Student: The target is pyridoxamine 5'-phosphate oxidase from Nocardioides: MDSMGASSWTDGGLVELSTDECDRLLATQLVGRIAWNGPQGPTVLPVNFVLDDGEIWFRTTAHSSLAREVDDLPVSFQVDGIDEFTRSGWSVLVRGTAHLVYDATRIPRTWPGFETWPAGSHALHVVVDRREITGRRLLAS

The starting minibinder is: SEEARQQQLQGYLQYIAKVVQLLVEAEKAGETETAALIASRAKQLIRQMMAVLGLSYEDVAAKMREELGGDEESFQKLLELLREMQ

Computed backbone of the complex, before any changes:
Amino acid sequence: MDSMGASSWTDGGLVELSTDECDRLLATQLVGRIAWNGPQGPTVLPVNFVLDDGEIWFRTTAHSSLAREVDDLPVSFQVDGIDEFTRSGWSVLVRGTAHLVYDATRIPRTWPGFETWPAGSHALHVVVDRREITGRRLLAS
Amino acid sequence: SEEARQQQLQGYLQYIAKVVQLLVEAEKAGETETAALIASRAKQLIRQMMAVLGLSYEDVAAKMREELGGDEESFQKLLELLREMQ
């Protein structure tokens, strides 16, 4: 006998994604959200990112609060694809630790062409060393 | 400028190629519903590229033929997506 939760799941409910499915969906995105506990509470910012050997990489400015607040600390990283019209989609969450990376030999060589840094600015590279990836999809009823 | 346009085009082509390859992988893995989500993403990117750069479906097929190179399986998948979009 299906519980009420099971019936809701059947009519467009949430389905947990496997790790492999999460990895594939993560790889389809160019923008994600980095989340951390800052001095003023939980903070979330969108960033352009790349995947390199399963790790999430993004760039920030040397003067950003993100650079000061996340180094060697726990973070979450999130991507999604949501269709508001059909009320369907998916979300993937990565939990891990962020590190500032200065060693040029570790930095990924290929980045999306959609991000432009002003002349004279210095980008800092951040890697998220993931511990856990989970995800869900919501099917339209 | 023409240089900025070409850089933008190359970015789209490379990214679409990657998403189409992920679609093929998902299908081979039997991830039918996840493959549908990836296919939707690929179509979204193709429509966006066409609108921003003024490309036809024929233009997309030709450029993606070059971008995918000898990856015939991915190119055939790309053609299937284009047919579905028309």
């Amino acid at each position: 006998m299906d519980s009420m939760g099971a019936s809701s799941w059947t009519d467009g409910g949430l389905v947990e994604l496997s790790t492999d499915e999460c990895d594939r969906l993560l790889a389809t995105q160019l923008v994600g959200r980095i989340a951390w506990n800052g001095p003023q509470g939980p903070t979330v910012l969108p960033v352009n990112f790349v995947l390199d050997d399963g790790e999430i990489w993004f760039r920030t400015t040397a003067h950003s609060s993100l650079a000061r607040e996340v180094d060697d600390l726990p973070v979450s990283f999130q991507v999604d694809g949501i269709d508001e019209f059909t009320r369907s989609g998916w979300s993937v969450l990565v939990r891990g630790t962020a590190h500032l990376v200065y060693d040029a030999t570790r930095i990924p060589r290929t980045w999306p062409g959609f991000e432009t840094w002003p002349a004279g600015s210095h980008a800092l590279h951040v890697v998220v060393d993931r511990r856990e990836i989970t995800g869900r999809r919501l099917l339209a009823s | 400028s023409e240089e900025a346009r070409q850089q933008q085009l190359q970015g789209y082509l490379q990214y679409i190629a990657k998403v189409v390859q992920l679609l093929v992988e998902a299908e081979k893995a039997g991830e039918t519903e996840t493959a549908a989500l990836i296919a939707s993403r690929a179509k979204q990117l193709i429509r966006q590229m066409m609108a921003v750069l003024g490309l036809s479906y024929e233009d997309v097929a030709a450029k993606m033929r070059e971008e995918l190179g000898g990856d015939e399986e991915s190119f055939q998948k790309l053609l299937e997506l284009l047919r579905e979009m028309q």

Tutor: All structures and binding outcomes here are computer predictions rather than measurements.

Student: In round one, does the binder hold the target more or less avidly after A29L, E31D and R41N?

Tutor: Far less avidly, the predictions say, with no reliable bound arrangement. Originally, the binder's loop residue Glu31 forms a salt bridge with target Arg24, and Arg41, on the binder's second helix, hydrogen-bonds to the backbone of target Thr28. The shorter Asp and Asn may not reach those partners, though the added bulk at 29 could also matter. The starting sequence remains the working design.

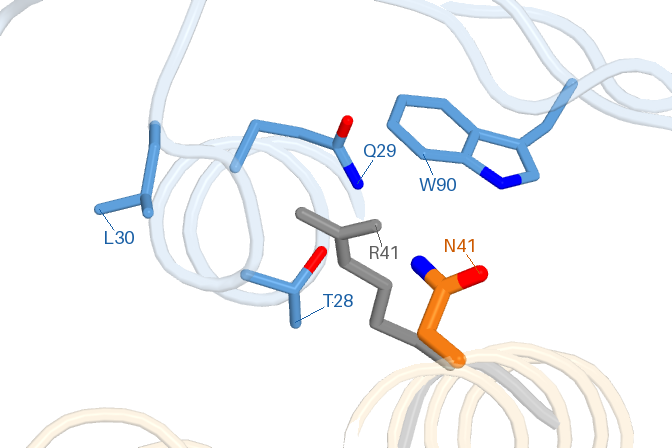
R41N near target Thr28 and Gln29, with the old side chain gray, the new one orange and target residues blue. Here and below, any dashes link polar atoms that lie close in one sampled model; the description keeps to bonds found in a majority of the models.

Student: If the binder carried E25K and A26N, would its binding get stronger?

Tutor: No, it is predicted to weaken sharply, with no convincing placement. On the binder's first helix, Glu25 pairs with target Arg24, while Ala26 just grazes it. Lysine probably turns attraction into repulsion, and asparagine may crowd the spot.

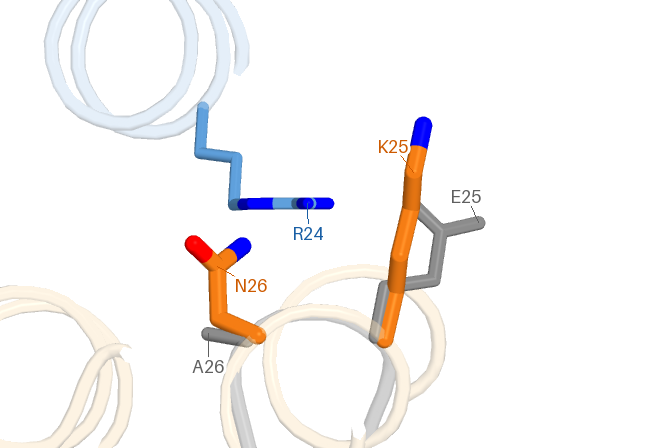
E25K and A26N beside target Arg24.

Student: Does the K18Y, T34R variant lose affinity?

Tutor: Yes, much of its predicted affinity is lost, and its position becomes uncertain. Binder Lys18 only brushes target Ala27, but Thr34 hydrogen-bonds to target Glu21 and rests against Leu25. Arginine might seem a good partner for glutamate, yet it may be too long for a space that suits threonine.

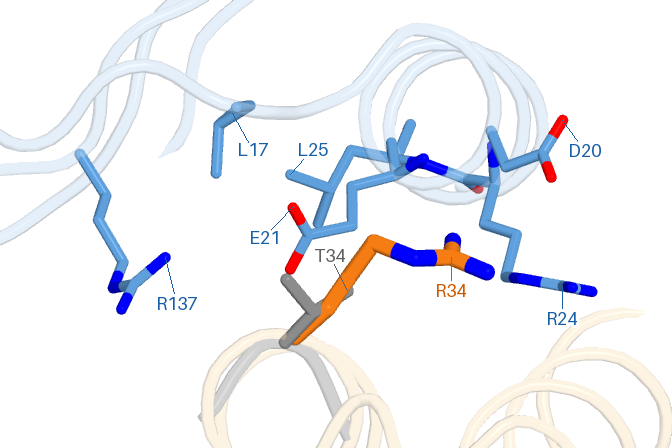
T34R near target Glu21, Arg24 and Leu25.

Student: Should Y15Q with I38H and R41T be considered a downgrade from the working design?

Tutor: Yes, a large predicted downgrade, without a dependable complex. All three original residues meet target Thr28. Tyr15 lies along Thr28, Gln29 and Leu30 and hydrogen-bonds to their backbone, Ile38 supplies nonpolar contact, and Arg41 adds its hydrogen bond. Changing them together plausibly dismantles that grip.

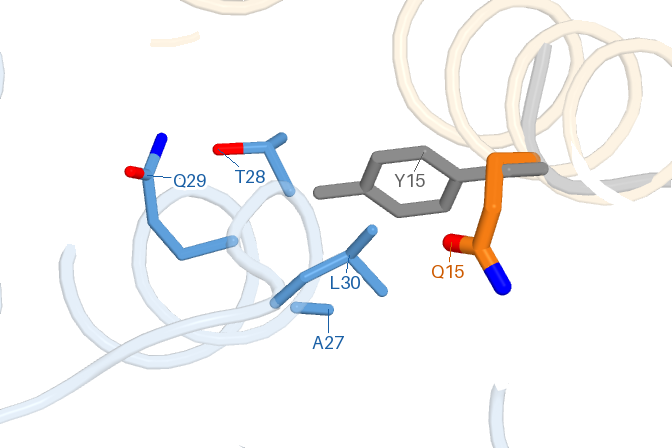
Y15Q beside target Thr28, Gln29 and Leu30.

Student: How do K18L, E31N and I38V change binding?

Tutor: They erode predicted binding severely, leaving no clear docking position. Binder Glu31 sits near the target's acidic Asp20 and Glu21, so a neutral residue could ease repulsion. But asparagine also gives up the salt bridge to target Arg24, and valine offers less surface to Thr28. Those costs may outweigh any relief.

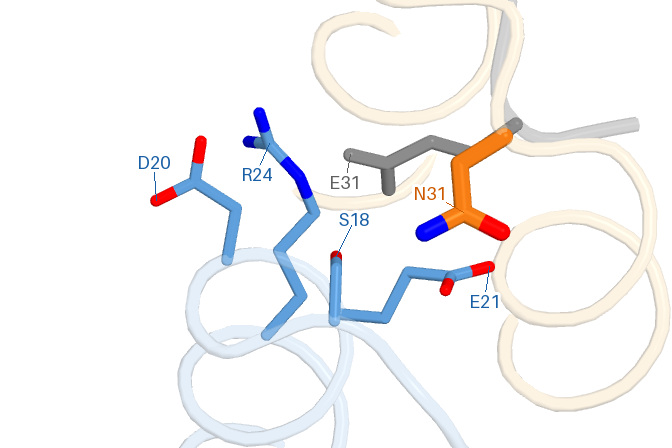
E31N near target Asp20, Glu21 and Arg24.

Student: Would E31L and I38G hurt how this binder sticks?

Tutor: Yes, they are predicted to hurt badly, and no trustworthy complex emerges. Leucine cannot pair with the charge of target Arg24. Glycine removes the side chain resting on target Thr28, and its flexibility may also loosen the binder's second helix.

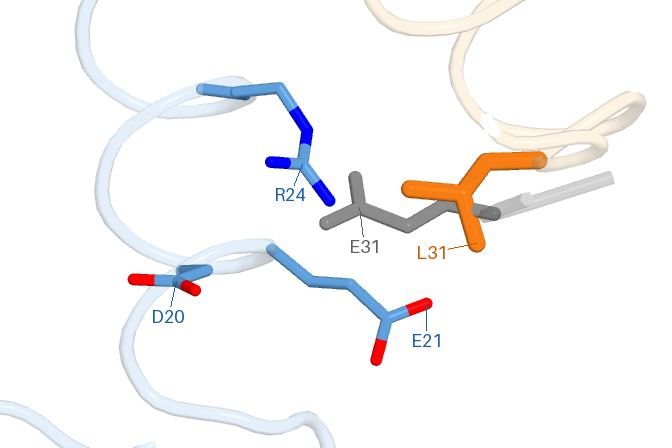
E31L near target Asp20, Glu21 and Arg24.

Student: After Y15H and A26V, is binding more or less avid?

Tutor: Much less avid in the model, which cannot place the binder with confidence. Histidine keeps a hydrogen-bonding ring but has less reach than tyrosine along target Thr28 to Leu30. Valine adds branched bulk near target Arg24 and suits helices less well than alanine. This pair cannot tell us which is responsible.

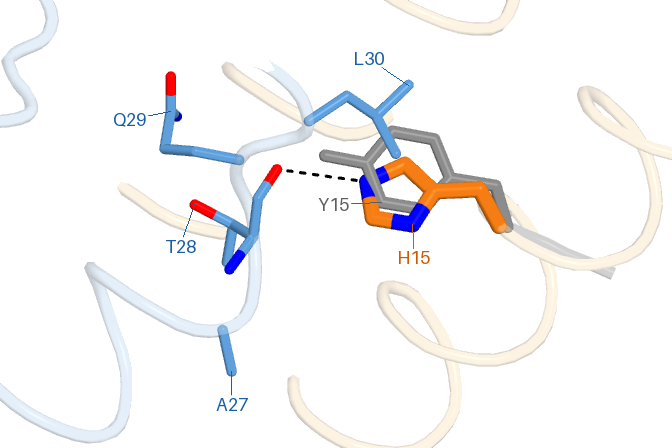
Y15H beside target Thr28, Gln29 and Leu30.

Student: With E25R and I38L, would binding get stronger?

Tutor: No, it is expected to weaken, and the binder shifts. Arg25 only skims target Arg24, where glutamate had a salt bridge. Leu38 keeps contact with target Thr28 and adds Arg24. Meanwhile binder Tyr15 lets go of Thr28 and meets target Val50 and Pro112. The new contacts apparently fail to repay the lost ones.

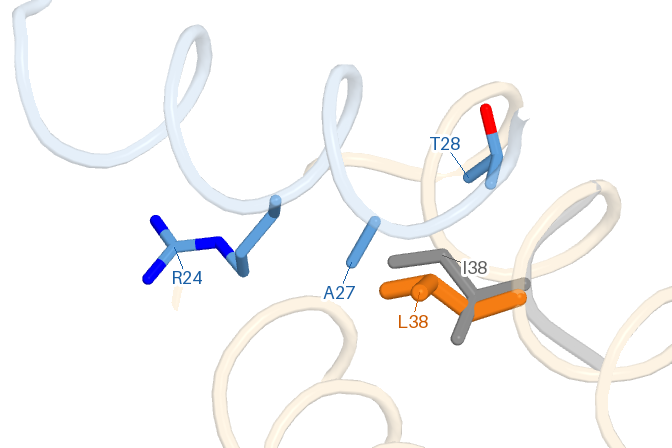
I38L near target Arg24, Ala27 and Thr28.

Student: Does the L37K, R41E variant lose affinity?

Tutor: Yes, predicted affinity falls steeply, with no credible bound position. Leu37, on the binder's second helix, nestles against target Leu25, Trp90 and Arg137. Lysine would bring a positive charge into a largely greasy patch beside an arginine. Glutamate at 41 cannot donate the hydrogen bond that target Thr28's backbone receives.

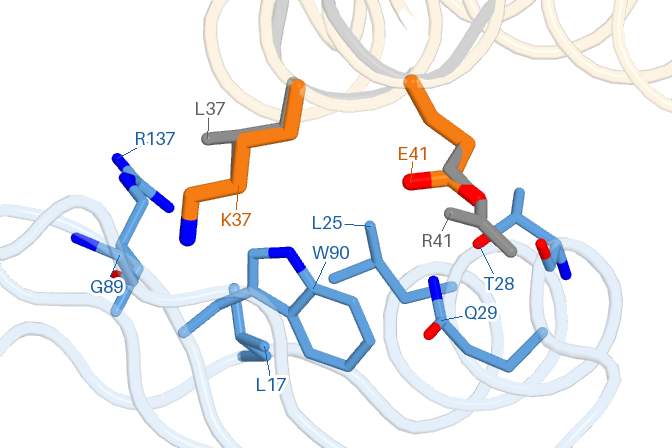
L37K and R41E near target Leu25, Thr28, Trp90 and Arg137.

Student: Is A29M with L37I and R41L a downgrade?

Tutor: Yes, a major computed downgrade, again without a reliable placement. Leucine at 41 forfeits the hydrogen bond to target Thr28, isoleucine reshapes the contact with Trp90, and methionine adds bulk near Arg24. Greasier side chains alone do not seem to be enough. The working design is still the starting sequence.

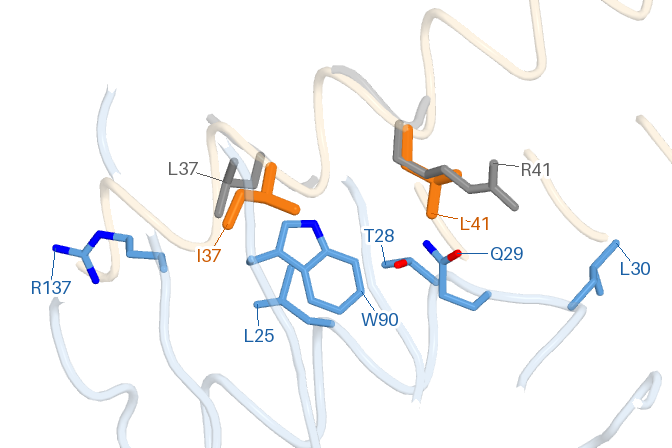
L37I and R41L near target Leu25, Thr28 and Trp90.

Student: What do Q7A, Y15H and L37F do to binding?

Tutor: They boost predicted binding greatly, and all three enter the working design. Phe37 keeps target Leu25 and Trp90 and reaches Gly81 in place of Arg137, so its flat ring may fill that patch better. His15 retains the hydrogen bond to target Thr28's backbone and contact with Leu30, but releases Gln29. Ala7 grazes target Thr116, where glutamine had no lasting contact. Binder Thr34 also gains a hydrogen bond to target Arg137 while packing less against Glu21.

Student: Yet Y15H also appears in round seven.

Tutor: It does, so histidine is acceptable in the right company, and A26V becomes the likelier culprit there. Here, no single substitution can claim the gain.

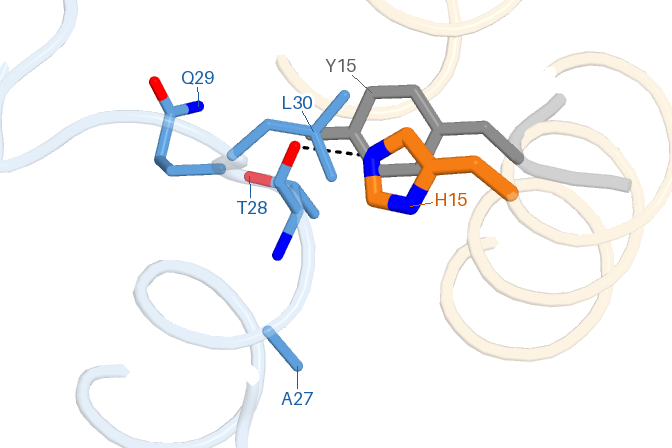
Y15H beside target Ala27, Thr28, Gln29 and Leu30.

Student: Would H15K, V19I and F37A hurt the new working design?

Tutor: Yes, the predicted harm is large, and the binder's position becomes unclear. Alanine leaves most of the ring's space against target Trp90 empty. Flexible lysine may not reproduce histidine's fit at target Thr28, and isoleucine enlarges a side chain already touching that threonine.

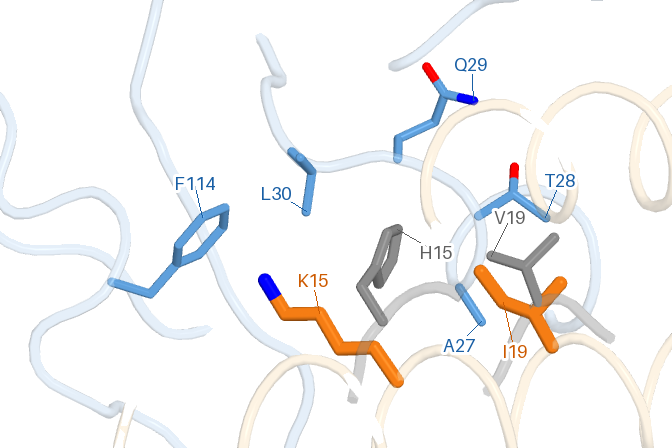
H15K and V19I near target Thr28 and Leu30.

Student: After E25K and A26R, does it bind more or less avidly?

Tutor: Far less avidly, by prediction, with no settled complex. The salt bridge from binder Glu25 gives way to two positive side chains near target Arg24. Repulsion is a reasonable inference, consistent with the earlier charge reversals at 25, although position 26 changes too.

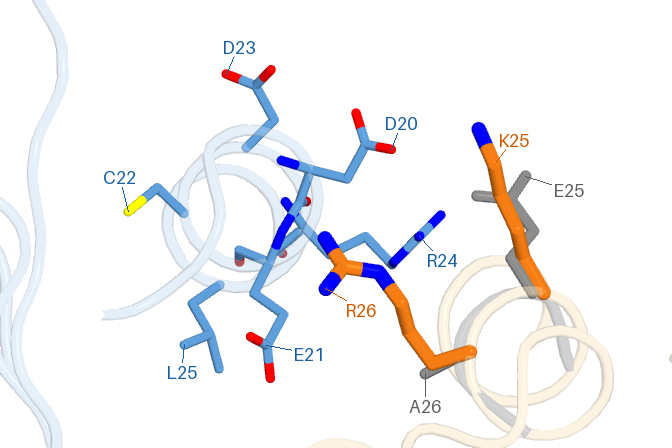
E25K and A26R around target Arg24.

Student: If it carried L22G and F37L, would binding strengthen?

Tutor: No, modelled binding weakens greatly. Leu22, on the binder's first helix, covers target Arg24, Ala27 and Thr28, whereas glycine makes no lasting contact. Leu37 returns to its original neighbors, target Leu25, Trp90 and Arg137, and binder Thr34 loses its hydrogen bond to Arg137. Both substitutions remove nonpolar surface, and either could explain the drop.

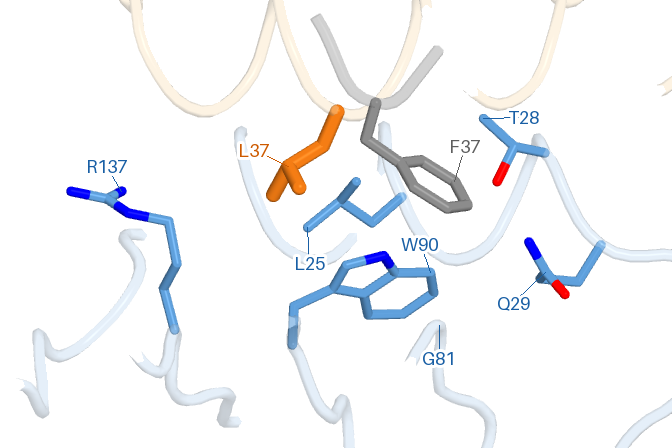
F37L near target Leu25, Gly81, Trp90 and Arg137.

Student: Does the A7V, A26M, F37W variant lose affinity?

Tutor: Yes, a great deal in the prediction, which finds no convincing fit. Each side chain grows. Tryptophan may overfill the space phenylalanine occupies by target Leu25, Gly81 and Trp90, and methionine may crowd Arg24. The binder's Ala7 has only a glancing contact, so its part is hard to judge.

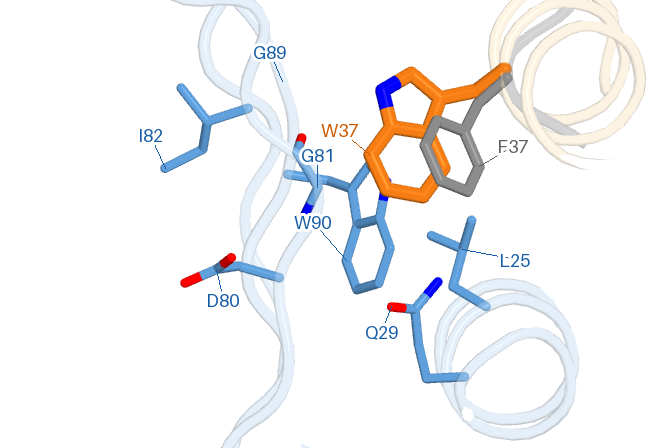
F37W near target Leu25, Gly81 and Trp90.

Student: Should H15L with E25Y and F37N count as a downgrade?

Tutor: Yes, a steep predicted downgrade, with the placement left in doubt. Leucine cannot make histidine's hydrogen bond to target Thr28, tyrosine lacks the charge to pair with Arg24, and asparagine is small and polar for the Trp90 patch. Each position loses the chemistry that seems to suit its partner.

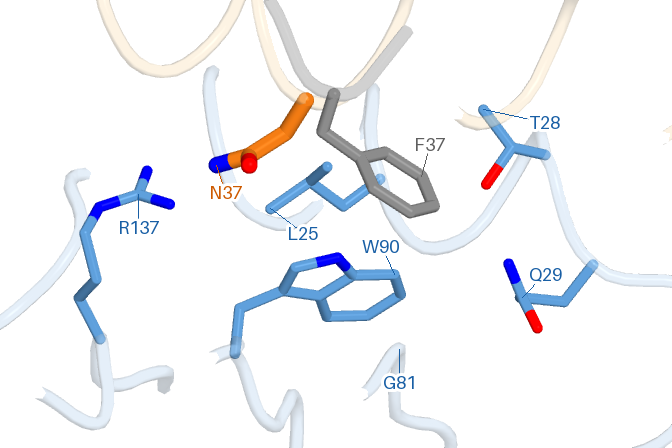
F37N near target Leu25, Gly81 and Trp90.

Student: How do E33D, T34E and F37W affect binding?

Tutor: They erode computed binding heavily, and no dependable arrangement remains. Binder Glu33 forms a salt bridge with target Arg137, which the shorter aspartate may struggle to keep. Glutamate at 34 puts negative charge beside target Glu21, formerly threonine's hydrogen-bond partner. Tryptophan again may be too large, though it is never tried alone.

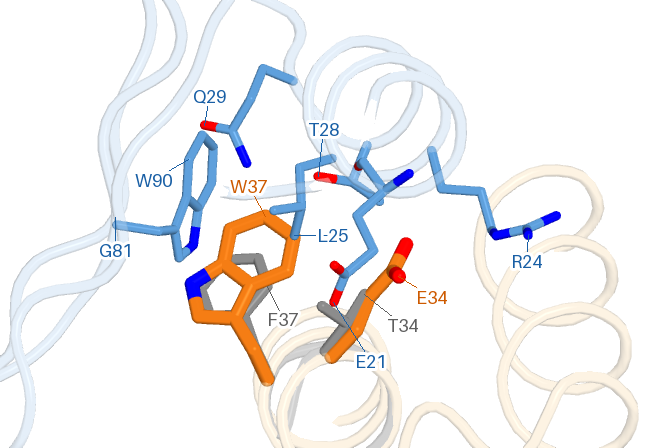
T34E and F37W near target Glu21, Leu25 and Trp90.

Student: Would L23A and V52R hurt how it sticks?

Tutor: No, they are predicted to help, and both join the working design. Neither position, on the binder's first and second helices respectively, makes steady target contact before or after. Elsewhere, binder Phe37 trades target Leu25 for Gly89, Glu33 gains Leu139, and Thr34 packs against Glu21 again while losing its hydrogen bond to Arg137. The helices may settle differently, but the contacts do not really explain the gain.

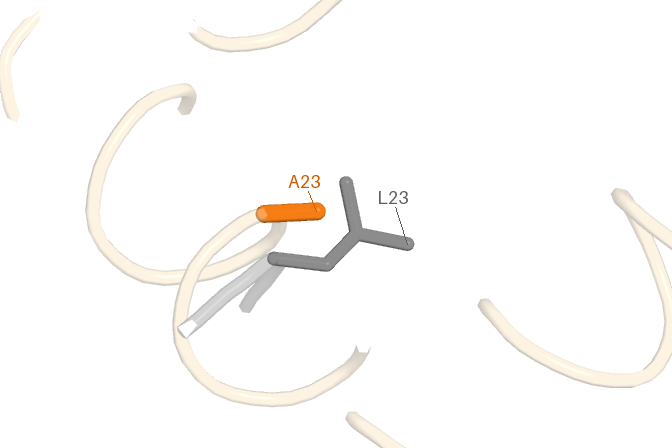
L23A, with no target residue close enough to be drawn.

Student: Which design is best overall?

Tutor: The one carrying Q7A, Y15H, L23A, L37F and V52R, with a confidently modelled interface and far better predicted binding than the start: SEEARQAQLQGYLQHIAKVVQLAVEAEKAGETETAAFIASRAKQLIRQMMARLGLSYEDVAAKMREELGGDEESFQKLLELLREMQ

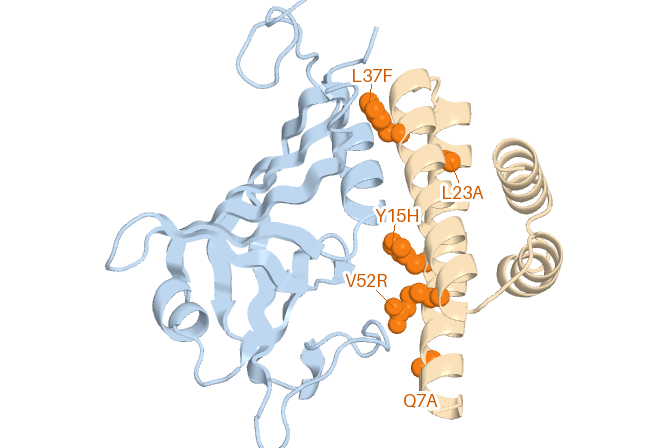
The final complex, with the target pale blue, the binder pale orange and side chains that differ from the start as orange spheres.

Student: So what does this target want from a binder?

Tutor: The predictions favor a close fit around target Thr28. Its backbone takes hydrogen bonds from binder His15 and Arg41, while nonpolar Val19, Leu22 and Ile38 cover that stretch of the target's helix. They favor acidic binder residues at 25 and 31 for target Arg24, glutamate at 33 near target Arg137, and a small hydrogen-bonding threonine at 34 for target Glu21. At 37, the best designs set phenylalanine against target Trp90.

They disfavor positive charge facing target Arg24, enlarging binder Ala26 or Ala29, glycine at 22 or 38, and tiny, polar or oversized residues at 37. Since substitutions always come in groups, these preferences are inferences from combinations.